Our target is the Stage 0 sporulation protein A homolog, modelled with this sequence: MSIRAIVVDNSEELLEKITRILREMEDVELCGSFGEAIAAIQYVKENPVDIVFSDVVMPDISGITLASKIYQLPDPPEVVLLSGIPGFSLEAWKIRAFGFIIKPYTRMQIVDMLNRYRCERDARKAL

We start from this 63-residue helical minibinder: NEEEEIAKLIDRMLRLMYEYYKKNKDPEYLKKVLAKFQEAFRNDDLEKMKEIFDEFKEYAESQ

Backbone model:
């Protein structure tokens, strides 16, 4: 079963990089890429999505706010945040996020995040 | 409402910190400011969050 993913980042260069990484995996379907958070949230409301990779700093709202809004939805996707701010810590924000990666990120960090998602999904099915 | 006001303040602070970092590349100062801001957030202290934001904004604009 394919993992339905979207990417949210206002840098075209970074969107291209993560898109290329995601397309290397045959079990991942890239459903969309967005330069702004509000458009991505609307897409999640209207379409099935399993995981969201989102920048923290965006033109409209932050990735922290995006994650908060997404997790209020019924049956929400998991959210992975990508941060360019040094010293950023997810724990302090009192919000749910599946994962967190400090930029610049590597291909392996993205791959490892997806492997963790696969493992947690499979563990839920085994119960 | 207060939750929405806090969220907007966080959005503005993170953007300001990112723009400061792009310009100055001073991670040690940012780590200190971020730690103070996050502590105020953990304590539900919106007034302190606003103070920290205002102080950082004034400092960043002076650089």
């Amino acid at each position: 079963m394919s993992i339905r993913a979207i990417v949210v980042d206002n840098s075209e260069e970074l969107l291209e990089k993560i898109t290329r990484i995601l397309r290397e995996m045959e079990d991942v379907e890239l459903c969309g890429s967005f330069g702004e958070a509000i458009a991505a949230i609307q897409y999640v409301k209207e379409n099935p999505v399993d995981i969201v990779f989102s920048d923290v700093v965006m033109p409209d709202i932050s990735g922290i706010t995006l994650a908060s809004k997404i997790y209020q939805l019924p049956d929400p996707p998991e959210v992975v945040l990508l941060s360019g701010i040094p010293g950023f810590s997810l724990e302090a924000w009192k919000i749910r996020a599946f994962g967190f990666i400090i930029k610049p990120y590597t291909r392996m960090q993205i791959v490892d995040m997806l492997n963790r998602y696969r493992c947690e999904r499979d563990a839920r099915k085994a119960l | 409402n207060e939750e929405e006001e806090i969220a907007k303040l966080i959005d503005r602070m993170l953007r300001l910190m990112y723009e400061y970092y792009k310009k100055n590349k001073d991670p040690e100062y940012l780590k200190k400011v971020l730690a103070k801001f996050q502590e105020a957030f953990r304590n539900d202290d919106l007034e302190k969050m606003k103070e920290i934001f205002d102080e950082f904004k004034e400092y960043a604009e002076s650089q």

The site has two neighboring stretches. The binder's first helix lies mainly along the target's loop and helix from Val57 to Thr65, while its second helix meets a largely nonpolar stretch from target Pro86 to Lys94. All the structures and binding effects here come from computation, not measurement.

We begin with three binder swaps: Arg15 to Lys, Tyr21 to Phe and Gln38 to Met. Arg15 hydrogen-bonds to the backbone of target Met58 and Pro59, Tyr21 rests on target Pro86, and Gln38 hydrogen-bonds to target Trp93. So here's the deal with this variant: it is predicted to bind worse, and we drop it. No reliable pose emerges, though lost hydrogen bonds are a plausible cost.

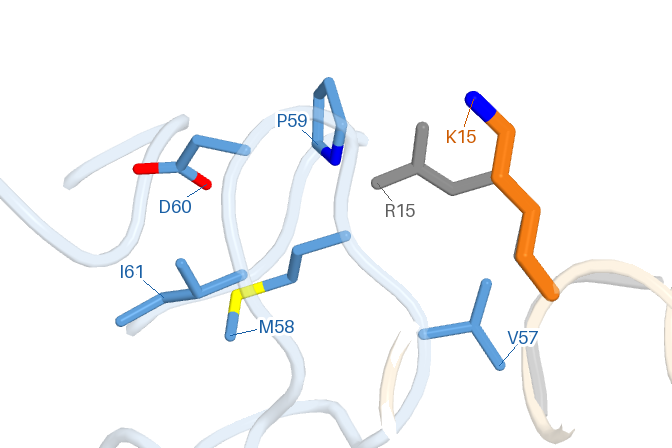
Arg15 to Lys near target Met58 and Pro59, with the old side chain gray, the new one orange and target residues blue. Each close-up shows one of several predicted models, with close polar atoms joined by dashes; only those that persist from model to model count as bonds in the text.

Next come Ile10 to Tyr and Leu34 to Tyr, one on each contacting helix, where both old residues lean on target Trp93. Due to these swaps, the modelled interaction is badly undermined. The binder finds no convincing placement, perhaps because two bulky rings crowd the tryptophan. We keep the starting design.

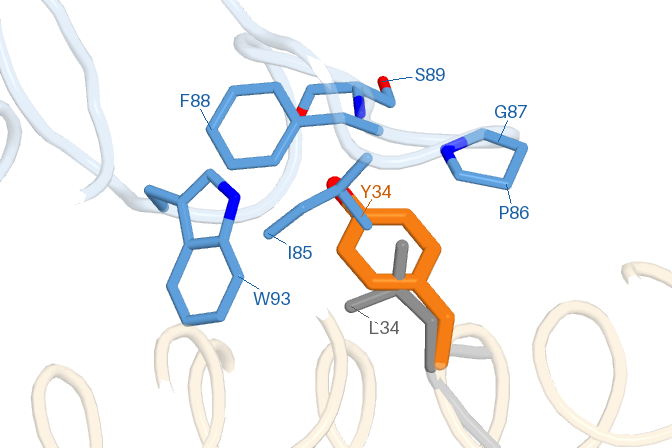
Leu34 to Tyr, overlaid on the earlier pose beside target Gly87 and Trp93.

Now take Leu14 to Lys and Tyr18 to Arg in the first helix. Leu14 nestles among target Ile64, Ile85 and Phe88, and Tyr18 covers target Val57 and Ile85. The pair severely compromises predicted affinity and is set aside. We get no trustworthy structure, but burying charge in this greasy patch is probably expensive.

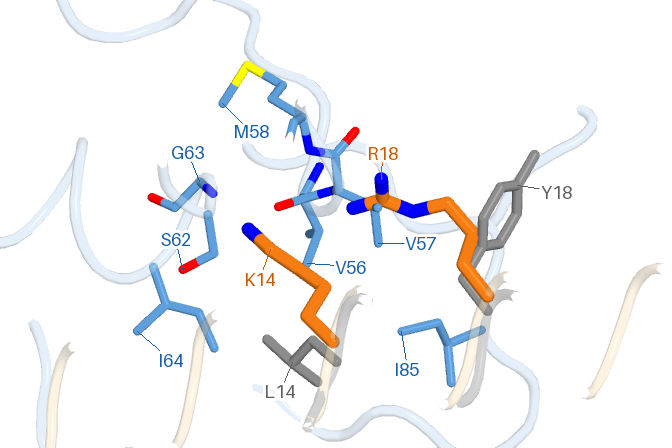
Leu14 to Lys and Tyr18 to Arg, overlaid on the earlier pose near target Val57, Ile64 and Ile85.

Tyr18 to Lys with Gln38 to Met replaces that same ring and the hydrogen-bond partner of target Trp93. For this variant, predicted binding deteriorates sharply, so neither swap stays. With the pose unresolved, contacts cannot tell us why.

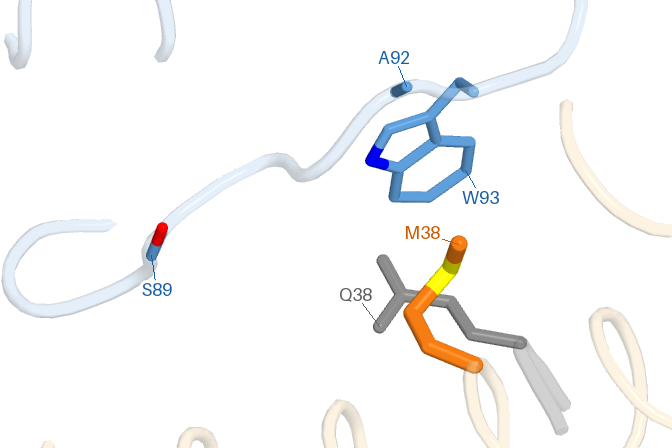
Gln38 to Met beside target Ala92 and Trp93.

Gln38 to Met now comes with Ile52 to Val, at a third-helix position with no lasting target contact. The computed verdict: destabilizing for binding, and the start stands. Again the pose is uncertain. The recurring loss of the glutamine's hydrogen bond is a suspect in this background, but that swap has not been isolated.

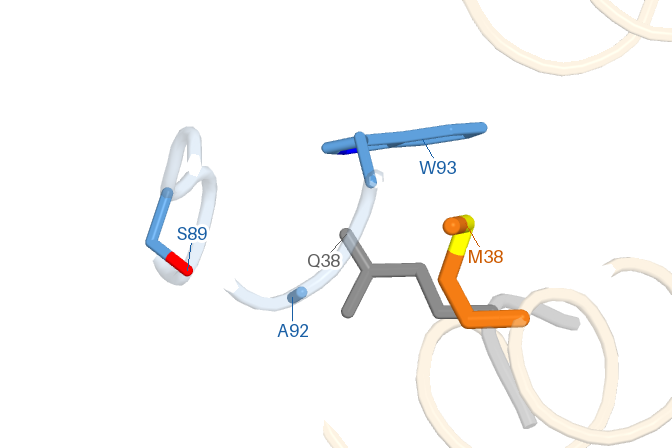
Gln38 to Met with target Ser89, Ala92 and Trp93.

Consider Asp11 to Asn, Arg15 to Gln and Phe41 to Ile. Asp11 hydrogen-bonds to target Ser62 and Thr65, Arg15 holds the nearby loop backbone, and Phe41 lies against target Ala92 through Lys94. Here's the deal: this variant is expected to bind far worse, and we discard it. No dependable pose remains, possibly because both helices loosen their grip together.

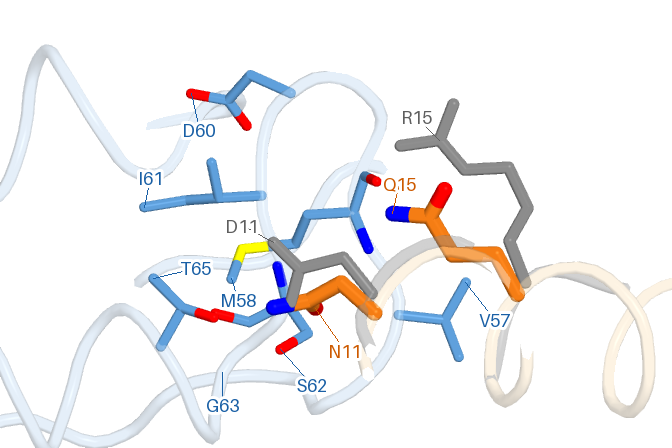
Asp11 to Asn and Arg15 to Gln, overlaid on the earlier pose near target Met58, Ser62 and Thr65.

On the second helix we try Lys31 to Trp, beside target Pro86 and Gly87, and Gln38 to Trp, beside target Ala92 and Trp93. Due to this pair, the predicted interaction is greatly weakened, and we stay with the start. The rings may simply be too large, though we have no firm structure to check.

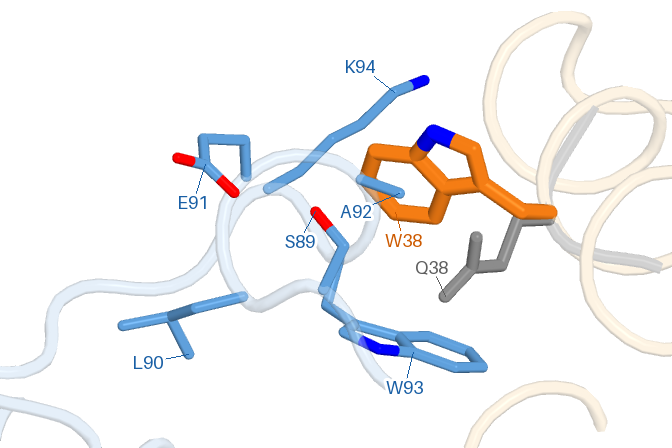
Gln38 to Trp, overlaid on the earlier pose near target Ala92 and Trp93.

Early in the first helix come Glu3 to Arg and Ala7 to Leu. Glu3 has no stable partner, and Ala7 only grazes target Thr65. These swaps boost predicted affinity, giving us the best design so far. Arg3 hydrogen-bonds to target Ser68, and Leu7 settles against target Thr65 and Ser68, while binder Ile10 takes over from Leu14 at target Ile64. The longer side chains probably extend the interface along this target helix, though we cannot divide the credit.

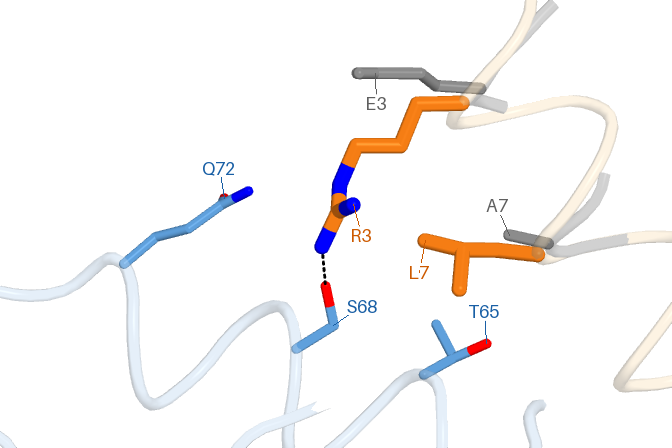
Ala7 to Leu and Glu3 to Arg facing target Thr65, Ser68 and Gln72.

On that design we make Leu30 to Ile and Phe41 to Glu. Leu30 touches target Pro86, and Phe41 touches target Trp93 and Lys94. For this variant, modelled binding improves, and both swaps carry forward. Those contacts survive, and Glu41 adds a hydrogen bond to the backbone of target Lys94. A polar group may suit this end of the site, enough to offset a few losses, including binder Arg3's hydrogen bond.

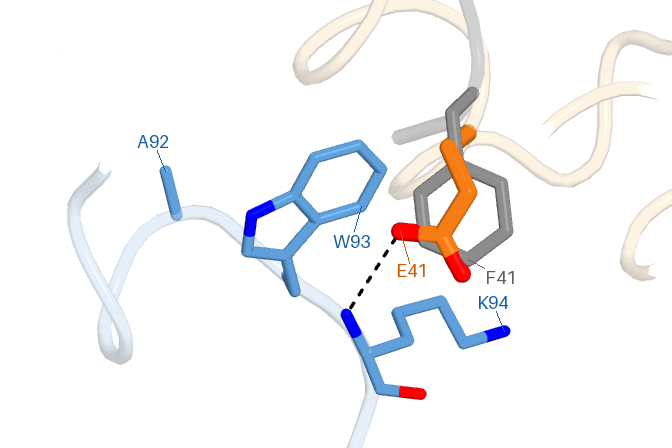
Phe41 to Glu beside target Trp93 and Lys94.

Next are Lys22 to Glu, which starts without a steady contact, and Gln38 to Met, against target Ala92 and Trp93. The computed verdict: about neutral, so we keep neither. Glu22 stays unengaged and Met38 touches the same neighbors. The glutamine has no hydrogen bond to lose in this design, which may explain the tolerance.

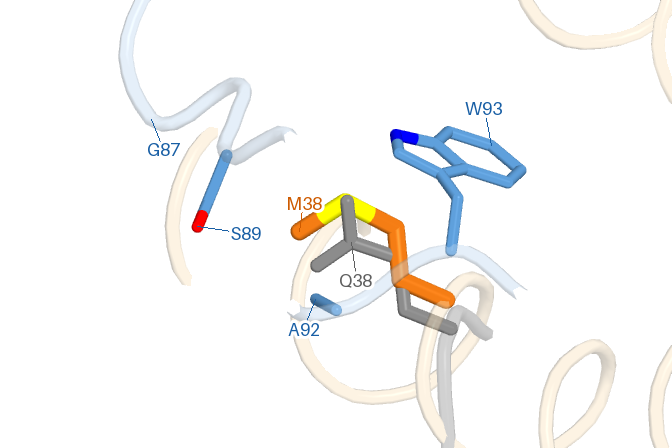
Gln38 to Met near target Gly87, Ala92 and Trp93.

Now we combine Arg15 to Lys, Met17 to Ala and Pro27 to Ala. Arg15 by now only brushes target Val57 and Pro59, Met17 skims target Ile85, and Pro27 meets target Pro86. The deal here is that predicted binding stays about the same, and we move on without them. Lys15 hydrogen-bonds to the backbone of target Pro59 and both alanines keep the old contacts, suggesting these side chains bear little load here.

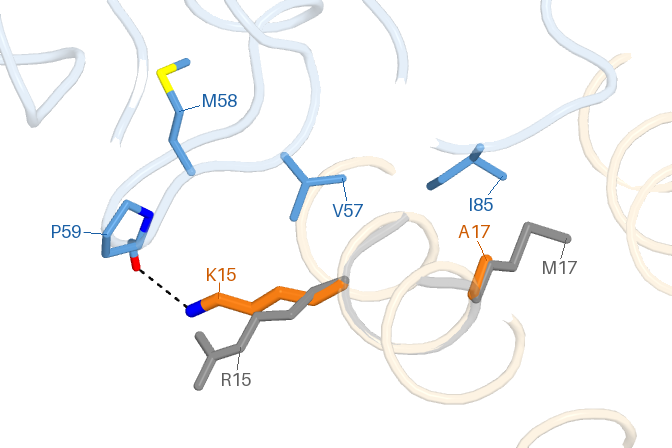
Arg15 to Lys and Met17 to Ala near target Pro59 and Ile85.

Tyr18 to Glu changes the residue over target Val57 and Ile85, while Ile30 to Leu restores the original at target Pro86. With these swaps, the modelled interaction is essentially undisturbed, and neither is adopted. Glu18 retains only target Val57, and Leu30 still reaches the proline. Apparently this design can spare the ring and take either branched side chain.

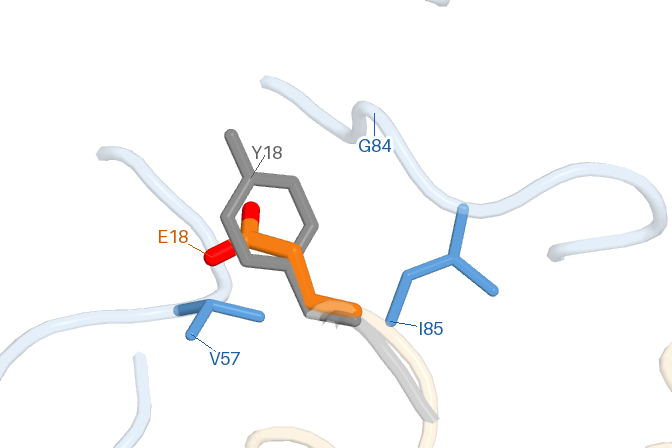
Tyr18 to Glu beside target Val57 and Ile85.

We revisit Tyr18 to Lys and Gln38 to Met, with the old contacts just described, and add Glu47 to Asp, off the interface in the third helix. The combination leaves predicted affinity about level and is not kept. Lys18 touches target Val57, and Met38 touches target Ala92 and Trp93. This pair was very costly in the starting design, so perhaps the contacts gained since then cushion it.

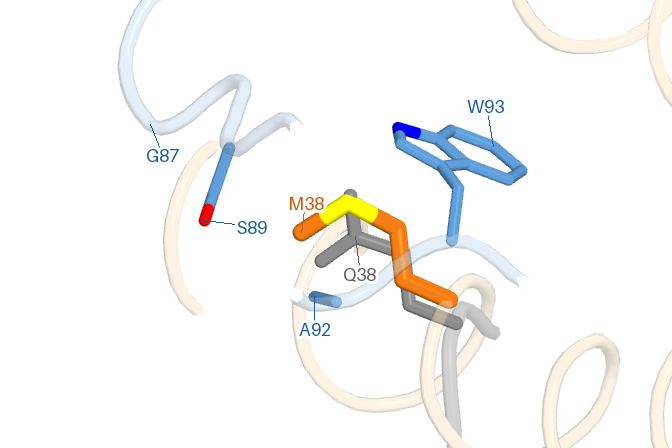
Gln38 to Met among target Ser89, Ala92 and Trp93.

Then come Leu34 to Phe and Glu41 to Phe. Leu34 sits against target Phe88 and Trp93, and Glu41 holds the backbone of target Lys94. For this variant, computed binding deteriorates, so the best design so far stands. Phe34 adds target Gly87 and Phe41 adds target Ala92, but the glutamate's hydrogen bond goes, and binder Leu14 leaves target Phe88. Those losses may outweigh the gains, which include hydrogen bonds elsewhere.

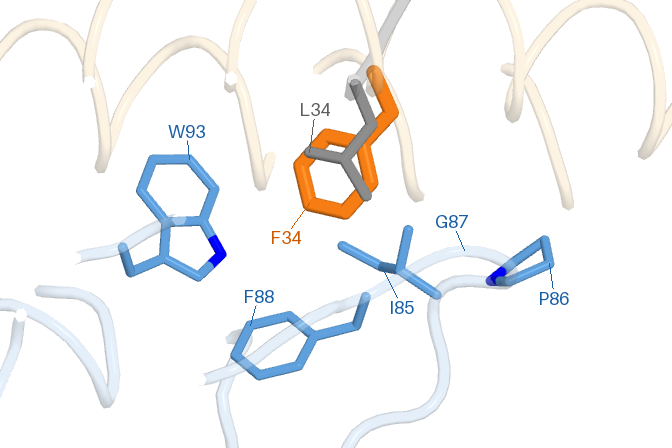
Leu34 to Phe near target Gly87, Phe88 and Trp93.

Now Tyr18 to Lys and Gln38 to Met are joined by Phe37 to Arg. Tyr18 still covers target Val57 and Ile85, and the other two lean on target Trp93. The predicted verdict: stabilizing for binding, and all three carry forward. The pose shifts. Arg37 forms a salt bridge with target Glu91, Met38 lies along target Leu90, Glu91 and Lys94, and Lys18 keeps the tyrosine's partners. Binder Arg3 now hydrogen-bonds to target Ser68 and Gln72. Since the other two swaps were roughly neutral alongside Asp47, Arg37 is the likeliest driver, though it is not tested alone.

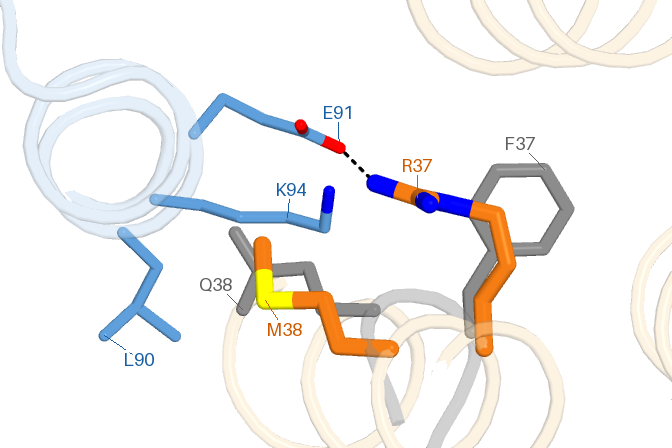
Gln38 to Met and Phe37 to Arg near target Leu90, Glu91 and Lys94, with the old binder overlaid on the new pose.

From there we try Arg3 to Met, Leu7 to Phe and Leu14 to Phe. Arg3 makes those hydrogen bonds, Leu7 contacts target Thr65 and Ser68, and Leu14 contacts target Ile64 and Phe88. So here's the deal: predicted binding is far worse, and we discard the variant. Lacking a credible pose, we can only suspect lost hydrogen bonds and oversized rings.

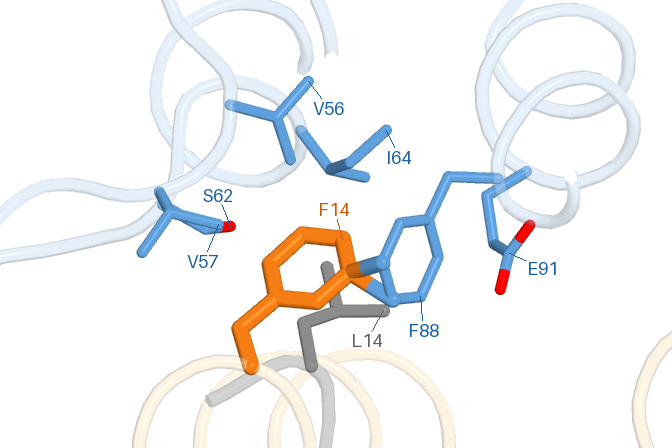
Leu14 to Phe near target Ile64 and Phe88.

On the same face we make Arg3 to Ala, Asp11 to Leu and Leu14 to Val, with Asp11 still bonded to target Ser62 and Thr65 beforehand. Due to these swaps, the computed interaction is severely undermined, and none stays. The pose is unclear, but two polar anchors are removed, and valine may be too short to fill the leucine's place.

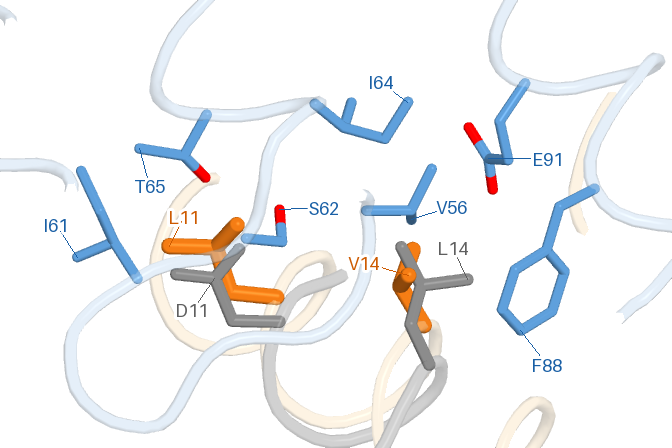
Asp11 to Leu and Leu14 to Val, overlaid on the earlier pose near target Ser62, Thr65 and Phe88.

Take Met17 to Glu and Glu41 to Met. In the shifted pose, Met17 rests on target Phe88 and Glu41 forms a salt bridge with target Lys94. The pair heavily compromises predicted affinity and is dropped. No reliable structure results, but the likely costs are a charge beside an aromatic ring and a lost ion pair.

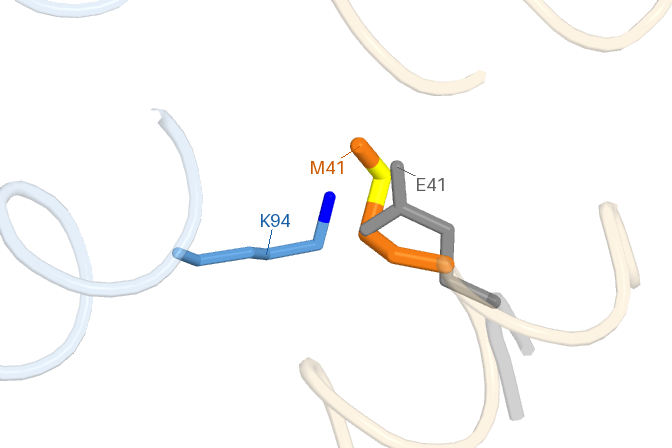
Glu41 to Met, overlaid on the earlier pose beside target Lys94.

The best design overall therefore carries Arg3, Leu7, Lys18, Ile30, Arg37, Met38 and Glu41. Its interface is confidently modelled, and it is predicted to bind far better than the start.

Here is its sequence: NEREEILKLIDRMLRLMKEYYKKNKDPEYIKKVLAKRMEAERNDDLEKMKEIFDEFKEYAESQ

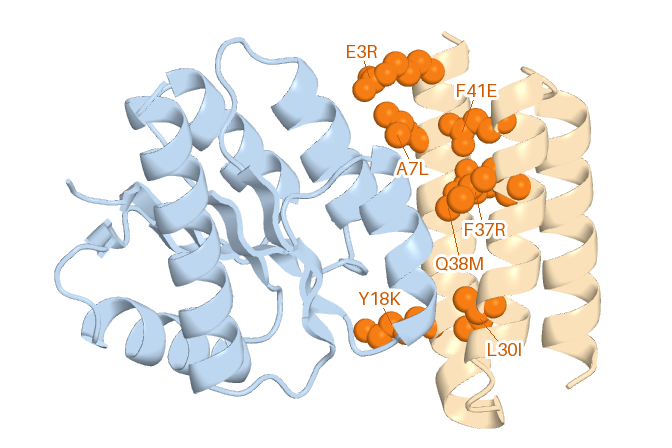
The final complex, with the target pale blue, the binder pale orange and side chains that differ from the start as orange spheres.

So what does this target want? In the middle, the predictions favor moderately sized nonpolar side chains: binder Ile10, Leu14, Met17 and Ile30 over target Ile64 and Phe88, with binder Leu7 extending the contact to target Thr65 and Ser68. Around them they favor matched polar partners. Binder Asp11 bonds to target Ser62 and Thr65, and binder Arg3 to target Ser68 and Gln72, while binder Glu4, Arg37 and Glu41 pair with target Lys69, Glu91 and Lys94, respectively.

Because the swaps came in groups, the warnings apply to combinations. The predictions disfavor those that put aromatic rings at binder positions 7, 10, 14 or 34, place charge at 14 or 17, or strip the polar anchors at 3, 11 or 41. Positions 18 and 38 look more forgiving, but only once the surrounding interface supports them.